Student: The target is phytanoyl-CoA dioxygenase from Gammaproteobacteria: MSTPLPAIGFNPRPRIEMLRFNAQSSCLVVDDALLDPDALRRYATARRGDFVQAPFNAYPGIELPMPLEFSARLQDFFDRHIRGSLGGRRTVKMNSRLAMVTTPSDALEPRQRICHRDSAWIDPAQAIAASVLYLFEDECLGGTSFYRPRLPEDAINRLVHDSSVMDRASFDARHPSIAQGYMGESNDYFERIGRVPARWNRMIFYDGRLFHSGEVGNARALTGDPRAGRLTLNGFFTCSRPAG

The starting minibinder is: MSASAEHLAKVYQMAAEQLKKDFEWPELLRNIEDLSRDELRRLAREAQARRSRRGRLSEESRAAYAFLQSAINNPDEEEFEEFLRAVAEALRR

Tutor: Every structure and binding outcome here is predicted by modelling, not measured.

Student: Does p.Leu57Trp/p.Phe67Asn make this binder stickier to the target?

Tutor: No, it is predicted to be far less sticky. Binder Phe67 rests against target Ser164 and Val165, whereas Asn67 only grazes Ser164. The binder also loses Ser70's hydrogen bonds to target His161 and Glu59's salt bridge to target Arg97. Asparagine may be too polar here, though Trp57 could contribute despite lacking steady contact.

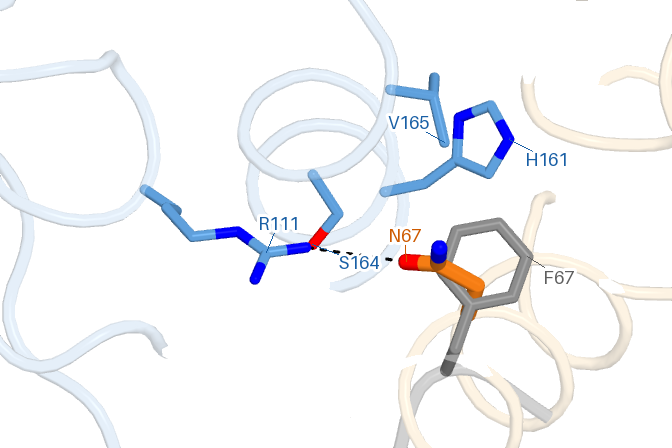
Binder p.Phe67Asn, old side chain gray and new orange, with target His161, Ser164 and Val165 in blue. The close-ups each come from a single predicted structure, whose polar contacts are dashed; a bond that most other predictions lack is treated as absent in the text.

Student: I'm curious whether p.Gln48Tyr/p.Arg56His holds the target more firmly than the parent, our best design so far.

Tutor: Yes, more firmly in the model, so it becomes the parent. Binder Tyr48, in helix 3, keeps glutamine's contact with target Trp121, perhaps fitting it better as an aromatic ring. In the following loop, His56 settles against target Leu68, which arginine only brushes. Either replacement could be responsible.

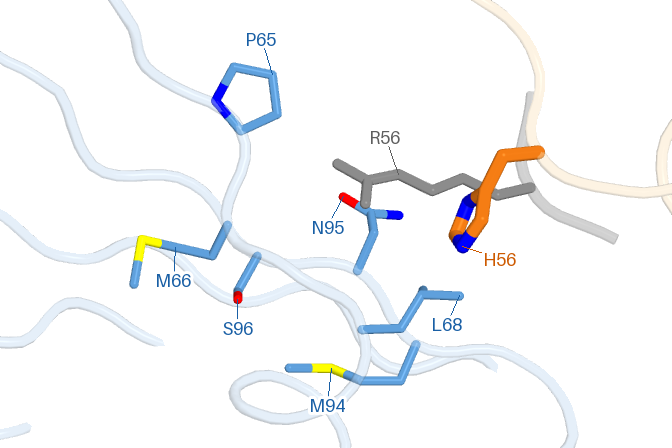
Binder p.Arg56His with target Pro65, Met66 and Leu68.

Student: True or false: p.Leu35Met/p.Pro75Asp strengthens binding.

Tutor: False; predicted binding gets far weaker. In the parent's loops, Leu35 has no steady partner, while Pro75 nestles against target Asp154, Asn157 and Arg158. Losing proline is the likelier cause, but the variant cannot be placed reliably, so its contacts are unknown.

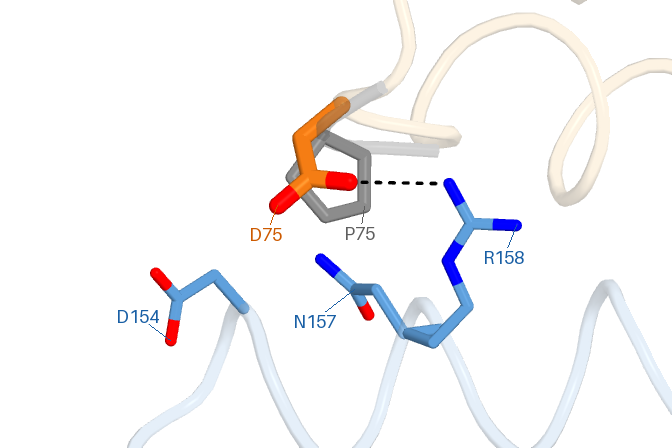
Binder p.Pro75Asp with target Asp154, Asn157 and Arg158.

Student: Does p.Met14Ala/p.His56Arg/p.Asn74Leu make the binder stickier?

Tutor: No, far less sticky by prediction. In the parent, Met14 lacks lasting contact, His56 meets target Leu68, and loop residue Asn74 hydrogen-bonds to target His161. Leucine's side chain cannot make that bond, but the variant's placement is too uncertain to confirm a cause.

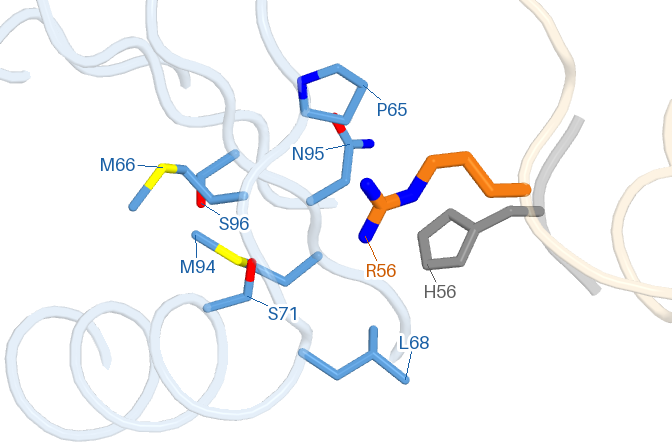
Binder p.His56Arg with target Pro65, Met66 and Leu68.

Student: Would p.Phe67Ile leave the target more firmly bound?

Tutor: Yes, more firmly as modelled, and it is carried forward. In binder helix 4, phenylalanine lies against target His161, Ser164 and Val165, while isoleucine just skims Val165. Binder Glu79 gains a salt bridge to target Arg174, but other contacts with target His161 and Trp121 disappear, so the gain has no clear explanation.

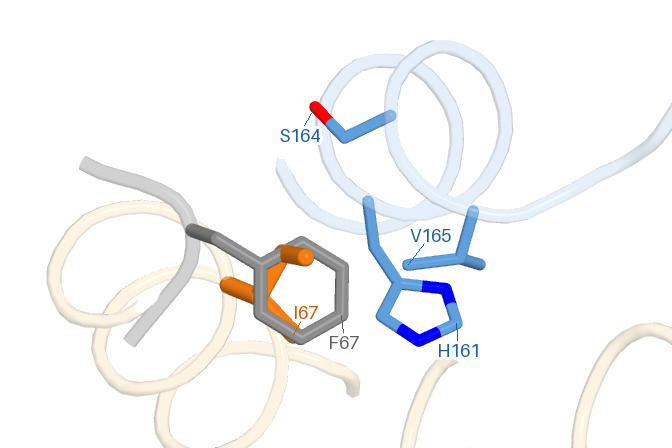
Binder p.Phe67Ile with target His161, Ser164 and Val165.

Student: True or false: p.Arg45Glu/p.Ala63Lys strengthens binding.

Tutor: False; computed binding gets weaker. Binder Arg45 lies against target Asp123 and Pro124, whereas Glu45 meets target Trp121, possibly avoiding the aspartate's negative charge. Binder Lys63 keeps alanine's contact with target Phe56 but brings a charge near that nonpolar ring. Either could hurt.

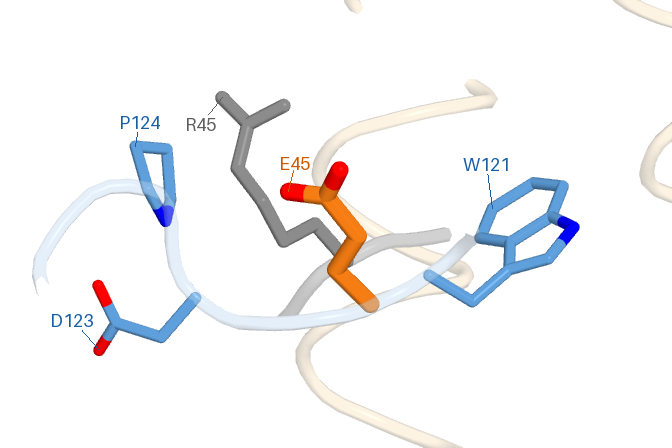
Binder p.Arg45Glu with target Trp121, Asp123 and Pro124.

Student: Does p.Ile67Leu make the binder stickier?

Tutor: No, it is predicted to be about equally sticky, so Ile67 stays. Leucine sits more fully against target Val165, and binder Ser70 and Ala71 gain hydrogen bonds to target His161, without net benefit. Both aliphatic side chains seem to suit this spot.

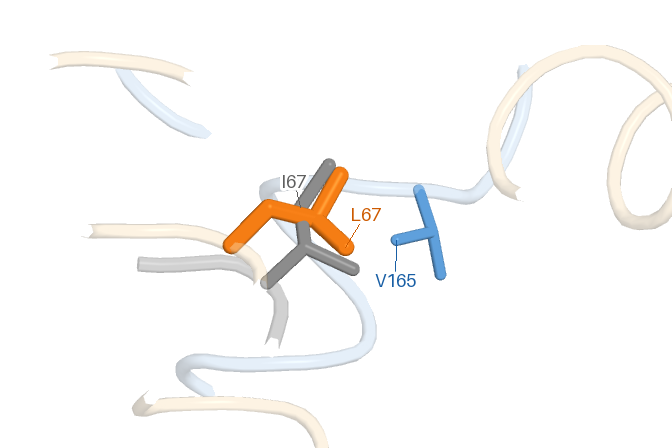
Binder p.Ile67Leu with target Val165.

Student: I wonder whether p.Tyr12Gln holds the target more firmly.

Tutor: No, about as firmly in the model, and the parent stands. Tyr12, in binder helix 1, hydrogen-bonds to target His161, while glutamine finds no steady partner. That bond appears dispensable, although a new contact between binder Ala64 and target Phe56 may compensate.

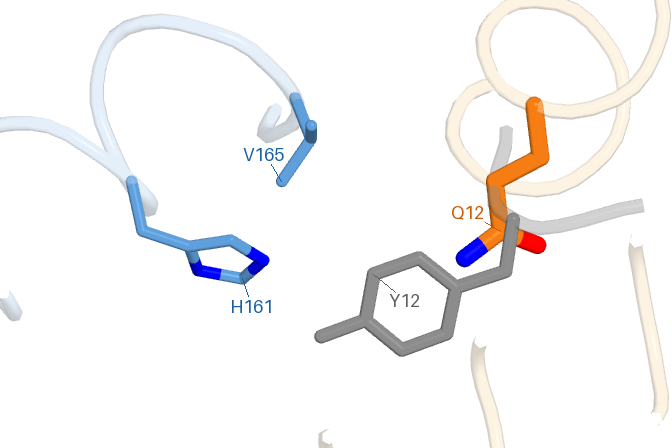
Binder p.Tyr12Gln with target His161 and Val165.

Student: True or false: p.Ile67Arg/p.Asn74Gln/p.Glu79Tyr strengthens binding.

Tutor: False; expected binding gets far weaker. Binder Arg67 reaches target Phe56 instead of Val165 and approaches the target's like-charged Arg111. Binder Gln74 touches target His161 without asparagine's hydrogen bond, and Tyr79 meets that histidine while forfeiting the salt bridge to target Arg174. This round cannot separate those possible costs.

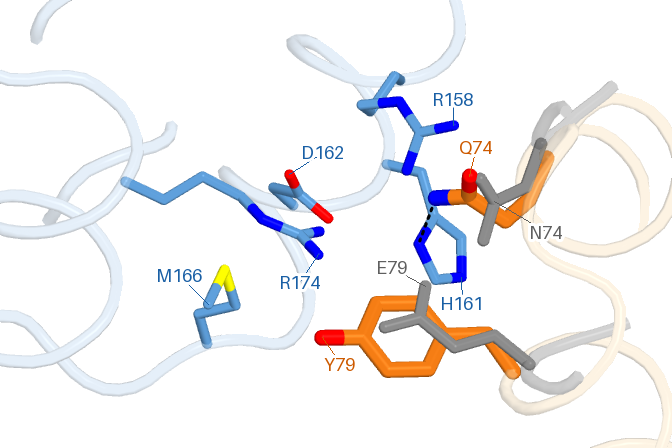
Binder p.Asn74Gln/p.Glu79Tyr with target His161, Asp162 and Arg174.

Student: Does p.Pro75Asp alone make the binder stickier?

Tutor: No, far less sticky by prediction. Proline fits against target Asp154 and Arg158. Aspartate forms a salt bridge with Arg158 but puts negative charge beside Asp154. Repulsion, lost packing or a looser loop probably outweighs the bridge.

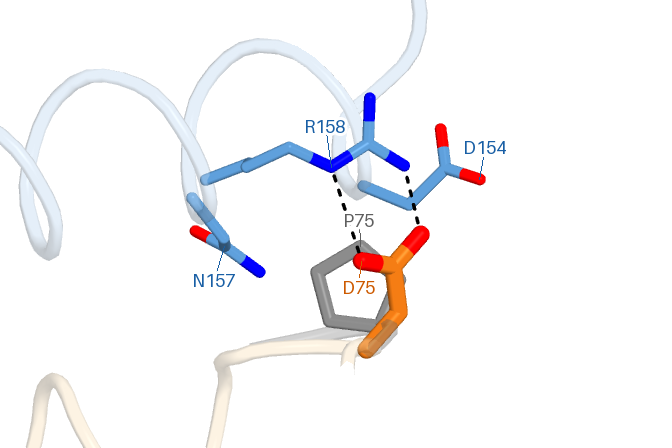
Binder p.Pro75Asp with target Asp154, Asn157 and Arg158.

Student: Is the target held more firmly with p.Arg45Glu/p.Glu59Ile?

Tutor: No, less firmly as computed. Binder position 45 again trades target Asp123 and Pro124 for Trp121, while position 59, in helix 4, shifts from target Pro55 to Ala54 and Glu63. Both rounds with Glu45 fare worse, which makes it suspect, though neither isolates it.

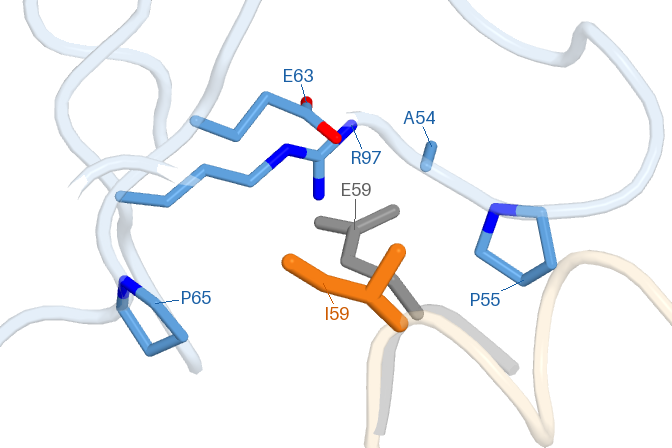
Binder p.Glu59Ile, the old binder overlaid on the new pose, with target Ala54, Pro55 and Glu63.

Student: True or false: p.Tyr12Phe strengthens binding.

Tutor: False; predicted binding gets far weaker. Without its hydroxyl, the ring loses the hydrogen bond to target His161 and lies against His161 and Val165. Glutamine loses that bond harmlessly, so the bond alone cannot explain this. Perhaps a purely nonpolar ring is unwelcome here.

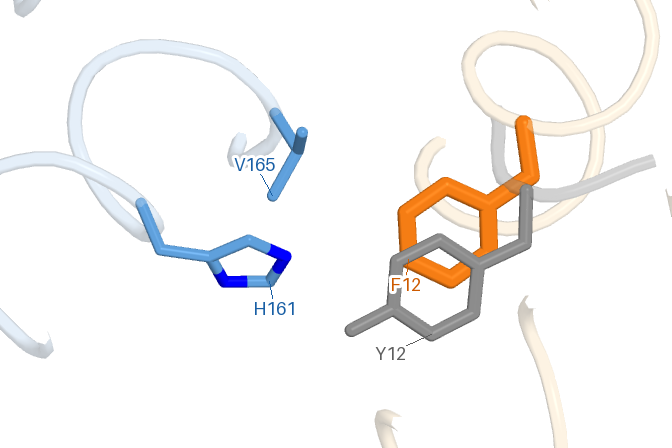
Binder p.Tyr12Phe with target His161 and Val165.

Student: Does p.His7Leu/p.Tyr12Asn make the binder stickier?

Tutor: No, far less sticky in the model. Binder Leu7 keeps histidine's contacts with target Met166 and Asp167 and adds Val165, while binder Asn12 loses hold of target His161. Since glutamine is tolerated at 12, leucine beside the charged Asp167 may be the problem, but the shorter asparagine could also matter.

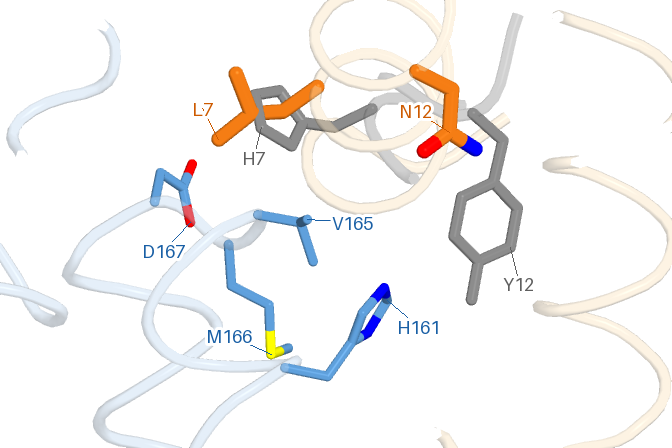
Binder p.His7Leu/p.Tyr12Asn with target His161, Val165, Met166 and Asp167.

Student: I'm curious whether p.Ala66Arg/p.Asn73Ser holds the target more firmly.

Tutor: No, about as firmly by prediction, so neither replacement is kept. In binder helix 4, Ala66 has no steady contact and arginine only brushes target Phe56 and Ala58. Ser73 touches target Asn157 as asparagine does, so little changes.

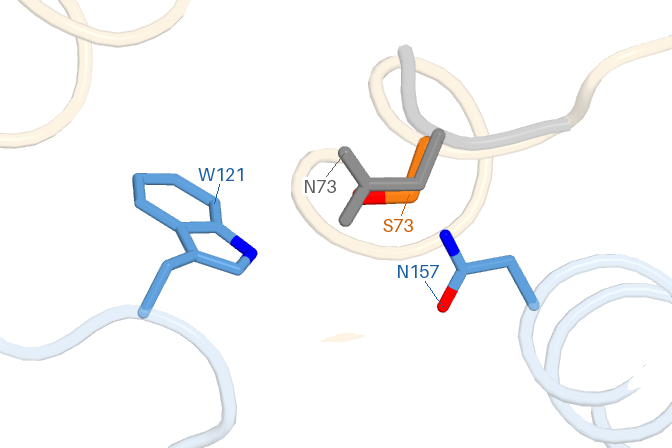
Binder p.Asn73Ser with target Trp121 and Asn157.

Student: True or false: p.Leu8Ser/p.Ala71Tyr strengthens binding.

Tutor: False; modelled binding gets far weaker. Binder Ser8 exchanges leucine's packing against target Val165 for a hydrogen bond to its backbone. Binder Tyr71 presses on target His161 and Val165, where alanine hardly reaches His161, and binder Tyr12 loses its bond to that histidine. Lost packing and crowding are both plausible.

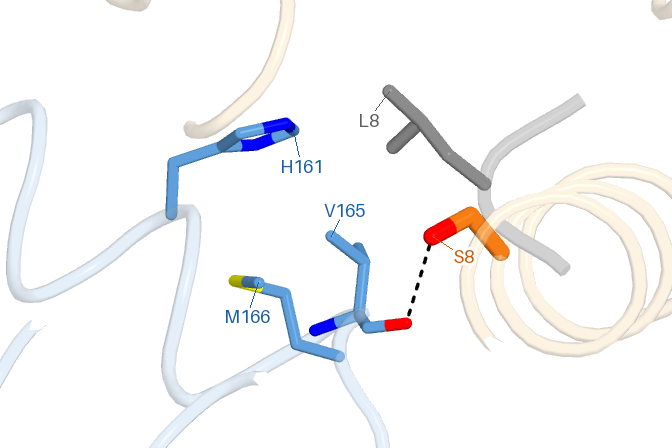
Binder p.Leu8Ser with target His161, Val165 and Met166.

Student: Does p.Leu8Arg/p.Met14Ala/p.His56Arg make the binder stickier?

Tutor: Yes, it is predicted to be stickier and becomes the parent. Binder Arg8 preserves leucine's packing against target Val165, presumably through its long hydrocarbon stem. Binder positions 14 and 56, without steady contacts beforehand, now make light ones: Ala14 with target Phe56, and Arg56 around target Pro65 and Asn95. Binder Ser70 gains a hydrogen bond to target His161, although Glu79's salt bridge goes. No single replacement earns the credit, but Ala14 and Arg56 being acceptable here points to Leu74 in their earlier round, albeit on another parent.

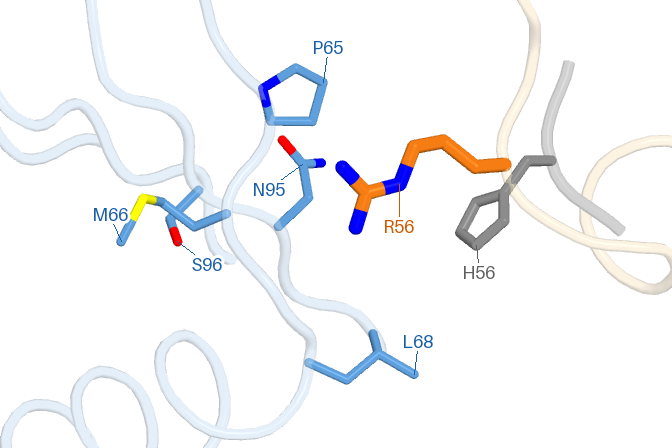
Binder p.His56Arg with target Pro65, Met66, Asn95 and Ser96.

Student: Which design is best overall?

Tutor: This one, carrying p.Leu8Arg/p.Met14Ala/p.Gln48Tyr/p.Phe67Ile. Its interface is confidently modelled, and it is predicted to bind far better than the start: MSASAEHRAKVYQAAAEQLKKDFEWPELLRNIEDLSRDELRRLAREAYARRSRRGRLSEESRAAYAILQSAINNPDEEEFEEFLRAVAEALRR

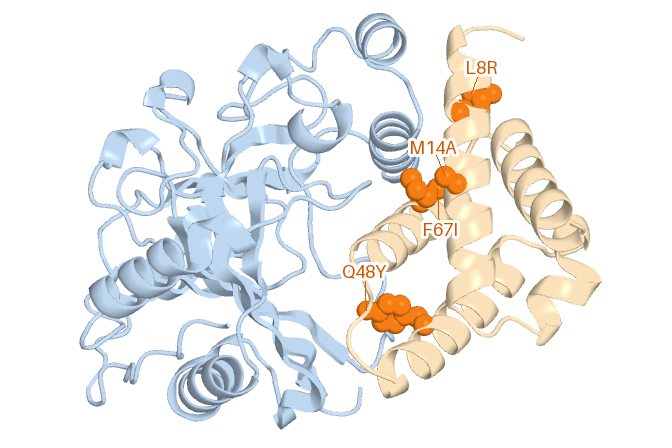
The final complex, target pale blue and binder pale orange, with side chains that differ from the start as orange spheres.

Student: What does this target want from a binder?

Tutor: The predictions favor covering the target's helical stretch from Asp154 to Val165. On the binder, that means Pro75, probably Asn74 and His7, a medium aliphatic side chain at 67, a long one at 8, and tyrosine or glutamine at 12. Small Ser70 and Ala71 hydrogen-bond to target His161, and Asp76 pairs with target Arg158. Elsewhere, binder Tyr65, Leu68 and Gln69 pack against target Trp121, Ala63 meets target Phe56, and Glu59 pairs with target Arg97.

The predictions argue most directly against binder Asp75 and Phe12. From combined replacements, they more tentatively disfavor Glu45, asparagine or arginine at 67, leucine at 7 or 74, serine at 8 and bulk at 71.